# A nanobody against a bacterial RNA methyltransferase

The surface covered by this nanobody, on an RNA methyltransferase from an unclassified bacterium, joined a proline-bearing loop, a short helical stretch and an adjoining strand.

Target sequence: MPLPAYALLDNIRSVWNVGSMFRTADAAGLSGLFLTGMTATPPRKDMEKTALGATLSVPWDYWQDSAVAAREIQARGLPLVALEQAPGAQAWDSFDFPFPHCFVVGHEVRGVRPEILDIADHIVEIPMFGTKQSLNVAVSFGILAYQVRRRWLESQA

Starting nanobody: QVQLQESGGGLVQAGGSLRLSCAASGNIFRINIAGWYRQAPGKERELVASINGGGSTKYADSVKGRFTISRDNAKNTVYLQMNSLKPEDTAVYYCAALITLLDPSGYPSDRATLYWGQGTQVTVSS

Predicted complex (target, then binder):
Amino acid sequence: MPLPAYALLDNIRSVWNVGSMFRTADAAGLSGLFLTGMTATPPRKDMEKTALGATLSVPWDYWQDSAVAAREIQARGLPLVALEQAPGAQAWDSFDFPFPHCFVVGHEVRGVRPEILDIADHIVEIPMFGTKQSLNVAVSFGILAYQVRRRWLESQA
Amino acid sequence: QVQLQESGGGLVQAGGSLRLSCAASGNIFRINIAGWYRQAPGKERELVASINGGGSTKYADSVKGRFTISRDNAKNTVYLQMNSLKPEDTAVYYCAALITLLDPSGYPSDRATLYWGQGTQVTVSS
């Protein structure tokens, strides 16, 4: 059953991370991906090494400007949930996700673009308890995607 | 170097009011999101209020209707107006802001960074 959730990939640098996120999106049953800016788009042989065919099963669309995409997603009635360390951020495992929604993951180094953070409806964070200040974005995507799936299943029980 | 400086804390009687200010200094393009947190002795730091770049605000349930967050972008300053103060509001209040700086060429940076203030004490006596 499709999960009423989308993800916006805000200028993801690594083709490997994009392929990994396609595979995770397929597994979690996300309704689609918005690939933006520098984010690589299918078809690509290097992407398939991590996507393993998920680029054929997960709907996706491309937008040149991630902030334009973000505003359009909101205009379609999808609240934006940005994954970032920021004031007002709620913990990934306690946030009450609205359904449907679109969550946003950002550039491996720069994070979510400031223009998107300005307009995000919610901010969610994954707290760090060790010496590192961030996770690989594909890992963060997986944590968030499956928490969204878990919350959706709970809401349908 | 960006610095967040809180001011306006102090001792106040229950039912009184205080206005906290958080002035950001540095080569600032934009405060993208700002918020106030508080930490009472023996308790975890908690969000009090936040405000994004578009002016949208969020409040903790315990302060709704009594506290108002606002911002003055020309002064790079964020405010917390605290009315009808209760002894339970006693805490160190911290400003936090996600800020985009200007790069050396005068253009907005392509990232925003989180900064914290040092905190200001608010004590509400009965």

Numbering runs sequentially along each chain, without an antibody scheme. At the start, the target's loop residues P87 and G88 lay against binder I33, Y37, L47, A96 and L114. The helical stretch presented P114, L117 and the acidic D118, which met binder R30, N32 and N52. Target R110 paired with binder D110.

Nothing was measured in the lab: all structures and outcomes were computed. Each round changed the baseline, the best design up to that point.

## Round 1: G54A/R111H

The binder with G54A/R111H was a stronger predicted hit than the baseline, and both changes were kept. In CDR2, A54 formed a backbone-to-backbone hydrogen bond with target D118, which glycine had only grazed, and binder N52 gained one to the target's A120 backbone. Alanine may have steadied the loop. In CDR3, H111 rested on target R110 as arginine had, perhaps with less charge repulsion.

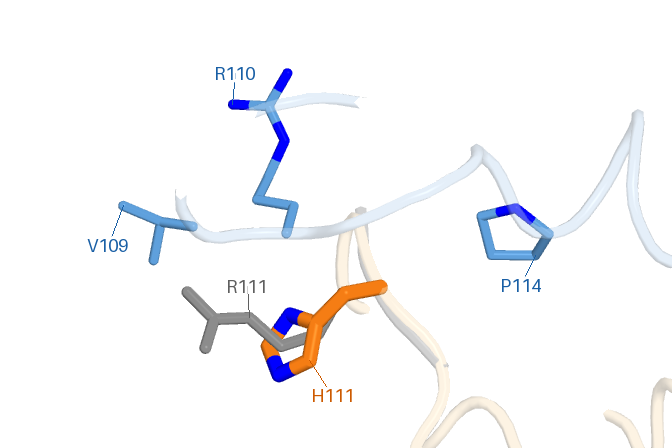
R111H near target V109, R110 and P114, with the old side chain gray, the new one orange and target residues blue. These views use one predicted model apiece and draw its polar contacts as dashes; the text follows the consensus of the predictions, so the two can differ.

## Round 2: S50G/A96R

Bearing S50G/A96R, the binder was predicted to bind far less strongly. CDR2 position 50 lost its slight contact with target P87 and G88, while R96 in CDR3 still lay against P87, putting a charge beside a nonpolar ring. Binder N52 and A54 lost their hydrogen bonds to the target, suggesting a disturbed CDR2.

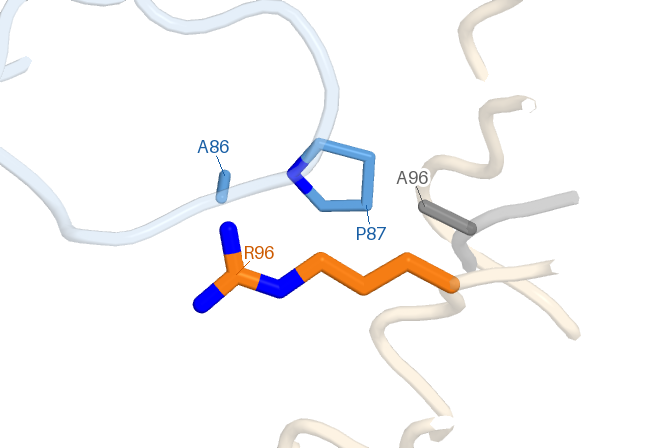
A96R beside target A86 and P87.

## Round 3: R30I/T100P

R30I/T100P gave much weaker computed binding. Isoleucine in CDR1 could not replace R30's salt bridge to target D118, and proline in CDR3 lost threonine's light touch on target P114. Binder G53 gained a backbone hydrogen bond to D118, but A54 lost its own, and I33 left target I123.

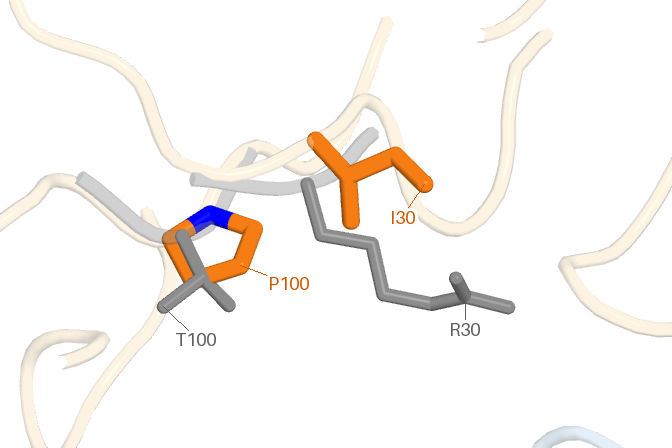
R30I/T100P, with the old binder laid onto the new pose and no target residue close enough to draw.

## Round 4: G35L/A97V

G35L/A97V was predicted to reduce affinity sharply. Binder G35 in CDR1 and A97 in CDR3 had both skimmed target P87, and the variant could not be placed reliably. Larger side chains may not have fitted there.

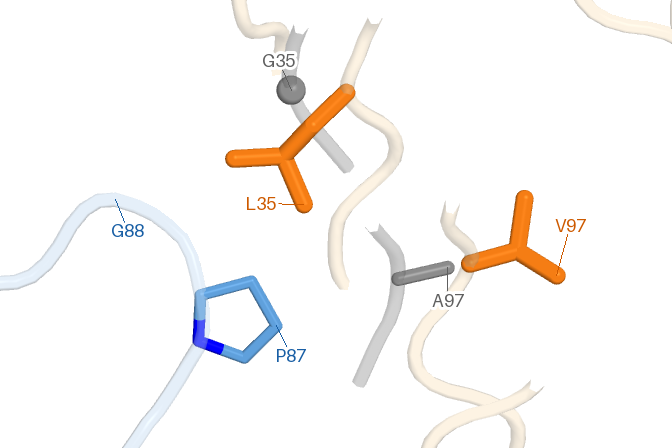
G35L/A97V near target P87 and G88.

## Round 5: S50N/L98P

Predicted binding with S50N/L98P worsened greatly, and no dependable pose emerged. Binder S50 had sat at the edge of target P87 and G88, and L98 in CDR3 had covered target L117. Proline may have both removed that hydrophobic contact and distorted the backbone.

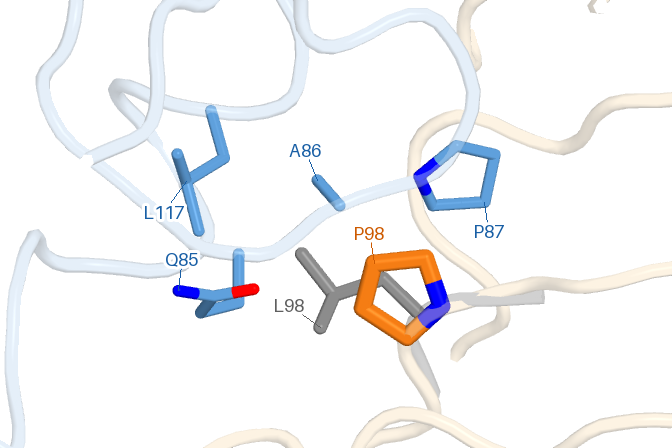
L98P, laid onto the earlier pose, near target Q85, A86, P87 and L117.

## Round 6: R30I/H111R

The binder with R30I/H111R was a far weaker predicted hit than the baseline. The restored R111 lay against target R110 and hydrogen-bonded to the target's V109 backbone. However, R30's salt bridge to target D118 disappeared again, along with binder N52's hydrogen bonds to the backbone of D118 and A120.

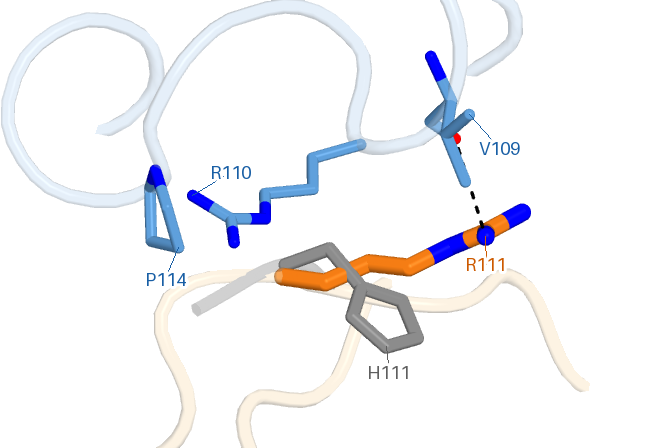
H111R near target V109, R110 and P114.

## Round 7: R30I/L114S

Bearing R30I/L114S, the binder was expected to bind much less strongly, and its placement was uncertain. The changes removed the partner of target D118's charge and a CDR3 leucine covering target P87. R30I had now accompanied three large predicted losses, which implicated it without isolating it.

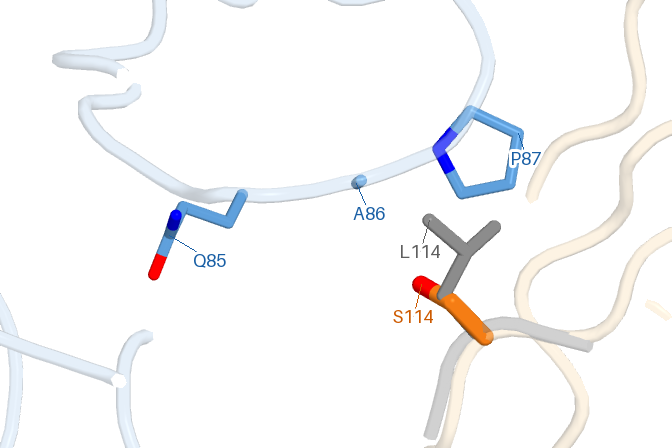
L114S near target Q85, A86 and P87.

## Round 8: A54D/D110E

Computed binding for A54D/D110E was far weaker. D54 lost the backbone hydrogen bond to target D118, plausibly through repulsion between the acids, and binder N52 lost its bond there too. The longer E110 in CDR3 still touched target R110 but formed no salt bridge.

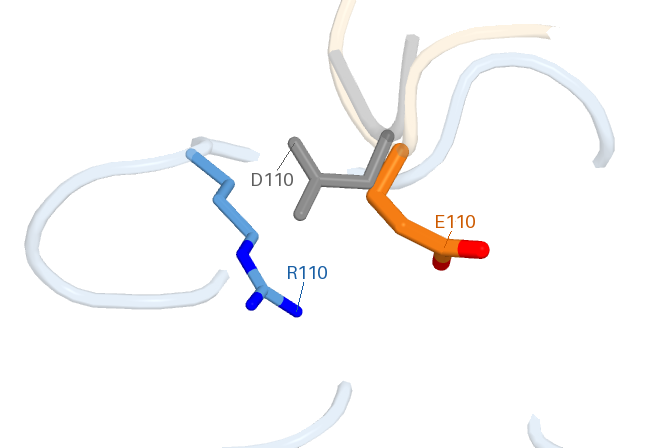
D110E beside target R110.

## Round 9: I33P/L98K

I33P/L98K was predicted to be strongly affinity-reducing, with no trustworthy pose. Binder I33 in CDR1 had spanned target P87, L117 and I123, and L98 had shared L117. A rigid proline and a charged lysine were probably poor matches for this hydrophobic patch.

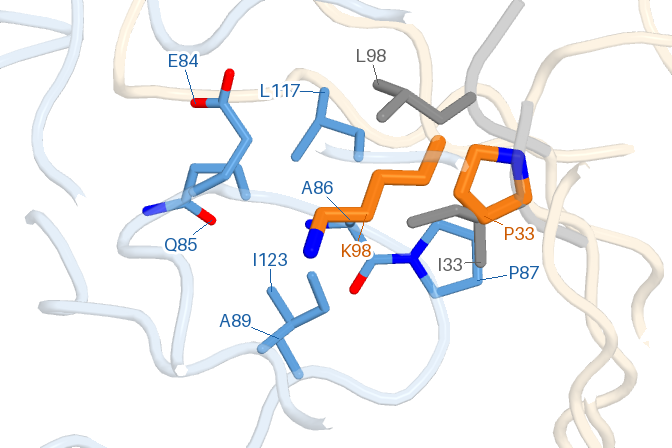
I33P/L98K, laid onto the earlier pose, near target P87, L117 and I123.

## Round 10: H111I/L114Y

Predicted binding with H111I/L114Y held about level, so the baseline stayed. I111 leaned on target R110 as histidine had, and Y114 extended leucine's contact with target P87 to Q85 and A86. The broader contact brought the pair no evident advantage.

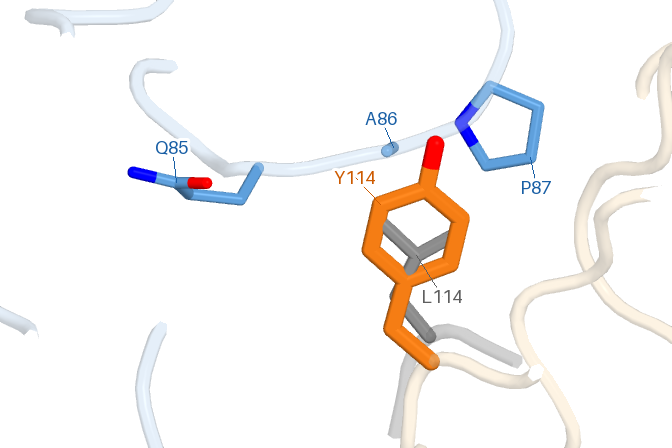
L114Y against target Q85, A86 and P87.

## Round 11: G53R/D110N

The binder with G53R/D110N was a stronger predicted hit and became the baseline. R53 in CDR2 kept glycine's backbone hydrogen bond to target D118 and also packed against that residue, as binder R30 ceased to do. A positive side chain plausibly suited this acidic spot. Binder K58 gained a hydrogen bond to target H122. N110 stayed against target R110 without a salt bridge, so that charge pair appeared dispensable.

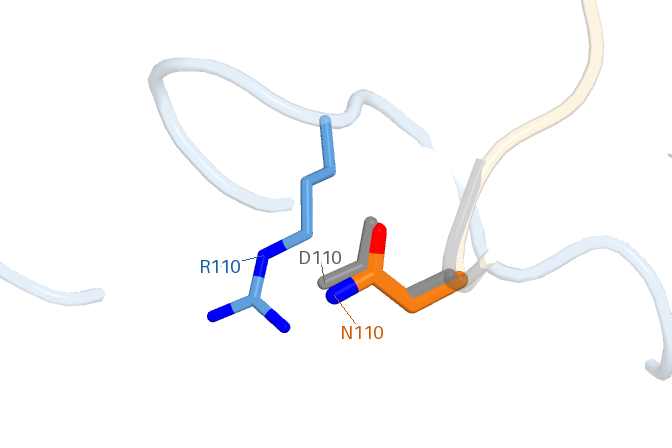
D110N beside target R110.

## Round 12: I33A/S50F

Bearing I33A/S50F, the binder was predicted to bind far less strongly. Alanine gave up isoleucine's contacts with target P87, L117 and I123. F50 reached I123 instead, but binder K58 lost its hydrogen bonds to target D121 and H122, perhaps displaced by the ring.

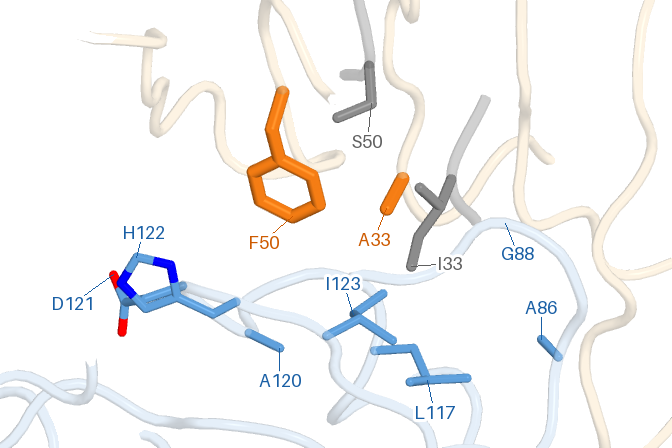
I33A/S50F near target G88, L117, D121, H122 and I123.

## Round 13: A34R/G35I

A34R/G35I gave much weaker computed binding and no reliable pose. Both original CDR1 residues had only brushed target P87. As in round 4, a bulky residue at binder position 35 was involved, suggesting little room there, though arginine may also have contributed.

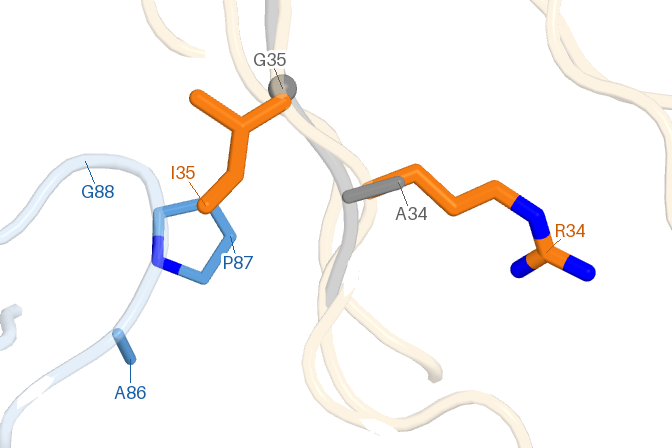
A34R/G35I, laid onto the earlier pose, near target A86, P87 and G88.

## Round 14: I33L/L98F

I33L/L98F was predicted to reduce affinity. L33 retained isoleucine's contacts, and F98 spread from target L117 onto E84, A86 and P87. Binder K58 lost its hydrogen bond to target H122, but otherwise the contacts offered little explanation.

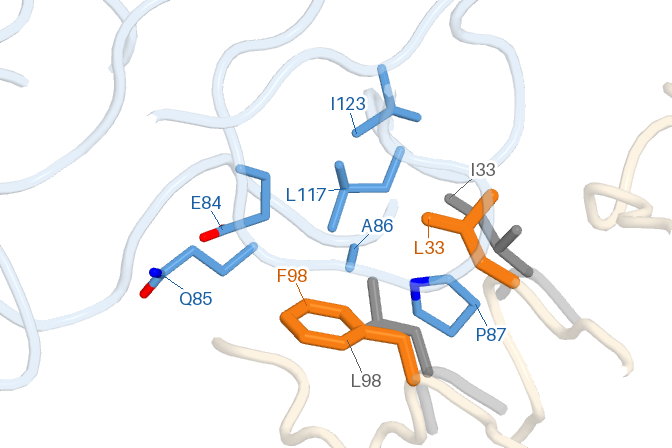
I33L/L98F near target E84, A86, P87, L117 and I123.

## Round 15: A34Y/S56R

Predicted binding with A34Y/S56R improved, and both changes were carried forward. R56 in CDR2 reached target D121, where serine had made no lasting contact, placing a positive group near another acid. Y34, like alanine, only grazed target P87. Binder N32 and A112 gained packing on target P114, while I33 and L98 left target L117, and I33 also left I123. Either change could have driven this rearrangement.

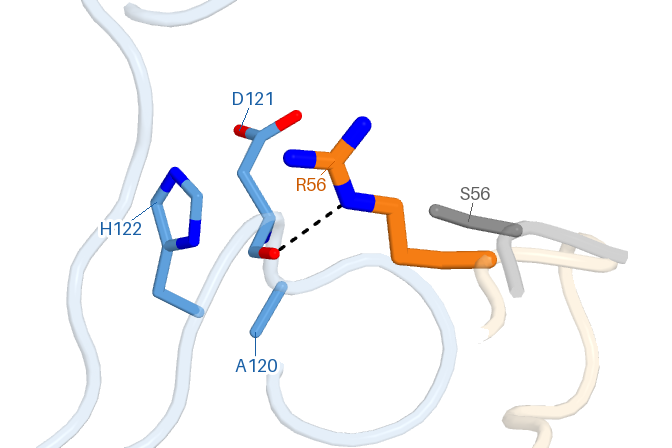
S56R near target A120, D121 and H122.

## Round 16: S50W/T100S

The binder with S50W/T100S was a far weaker predicted hit than the baseline. Tryptophan pressed against target P87, G88 and I123, far more contact than serine had made, but the pose shifted and binder A112 left target P114. S100 skimmed P114 as threonine had, so the large ring seemed the likelier cause.

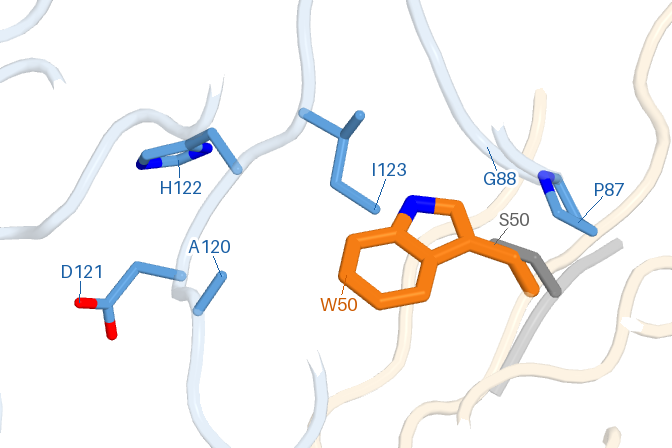
S50W near target P87, G88 and I123.

## Round 17: N32Y/N110E

Bearing N32Y/N110E, the binder was expected to bind much less strongly and could not be positioned with confidence. N32 in CDR1 had packed on target P114 and hydrogen-bonded to D118, a fit tyrosine was unlikely to reproduce. N110 had rested on target R110, and glutamate at this binder position had also featured in round 8's predicted loss.

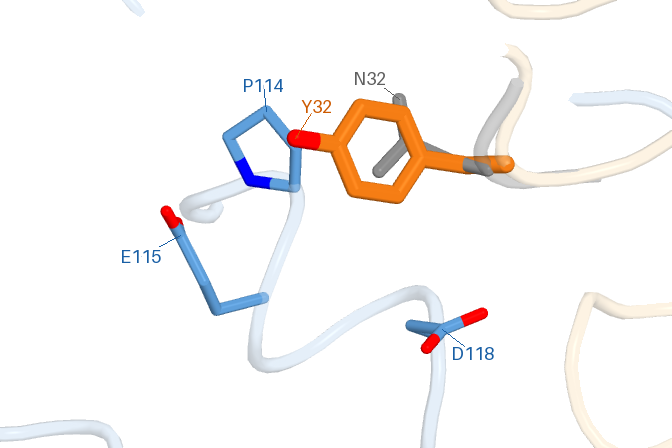
N32Y near target P114, E115 and D118.

## The resulting design

The best design came from round 15 and carried A34Y/G53R/G54A/S56R/D110N/R111H. It was predicted to bind far better than the starting nanobody, with a confidently modelled interface.

Final sequence: QVQLQESGGGLVQAGGSLRLSCAASGNIFRINIYGWYRQAPGKERELVASINRAGRTKYADSVKGRFTISRDNAKNTVYLQMNSLKPEDTAVYYCAALITLLDPSGYPSNHATLYWGQGTQVTVSS

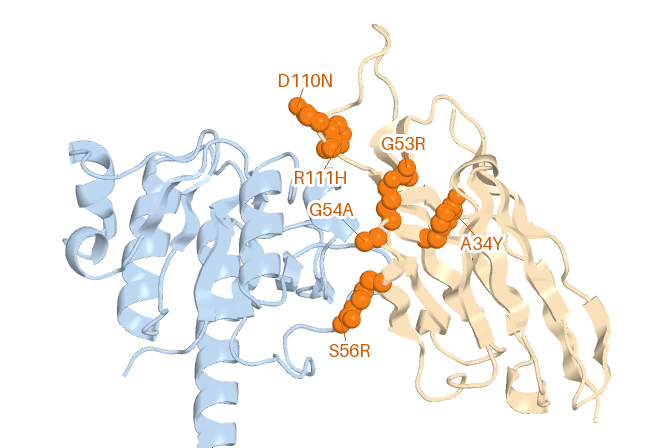
The final complex, with the target pale blue, the binder pale orange and side chains differing from the start as orange spheres.

## What the predictions favored

Changes came in pairs, so preferences at single positions remained inferences. The predictions favored polar and positive partners around target D118: binder R30 for the salt bridge, N32 and N52 for hydrogen bonds, R53 for packing and a small, uncharged A54 for backbone pairing. Binder R56 and K58 extended this face to target D121 and H122.

Target P87 and G88 were best covered by the existing, largely hydrophobic I33, Y37, L47, L98 and L114 of the binder, with tyrosine tolerated at 114. Binder N32 and A112 covered target P114. Against target R110, binder N110 and H111 sufficed without a salt bridge.

The predictions argued against removing binder R30, placing an acid at 54 or glutamate at 110, enlarging G35, or putting proline or charge into the hydrophobic patch. Every replacement tried for S50, smaller or larger, accompanied a large predicted loss. Added contact alone was a poor guide, and the better designs preserved CDR2's hydrogen bonding along target D118 to H122.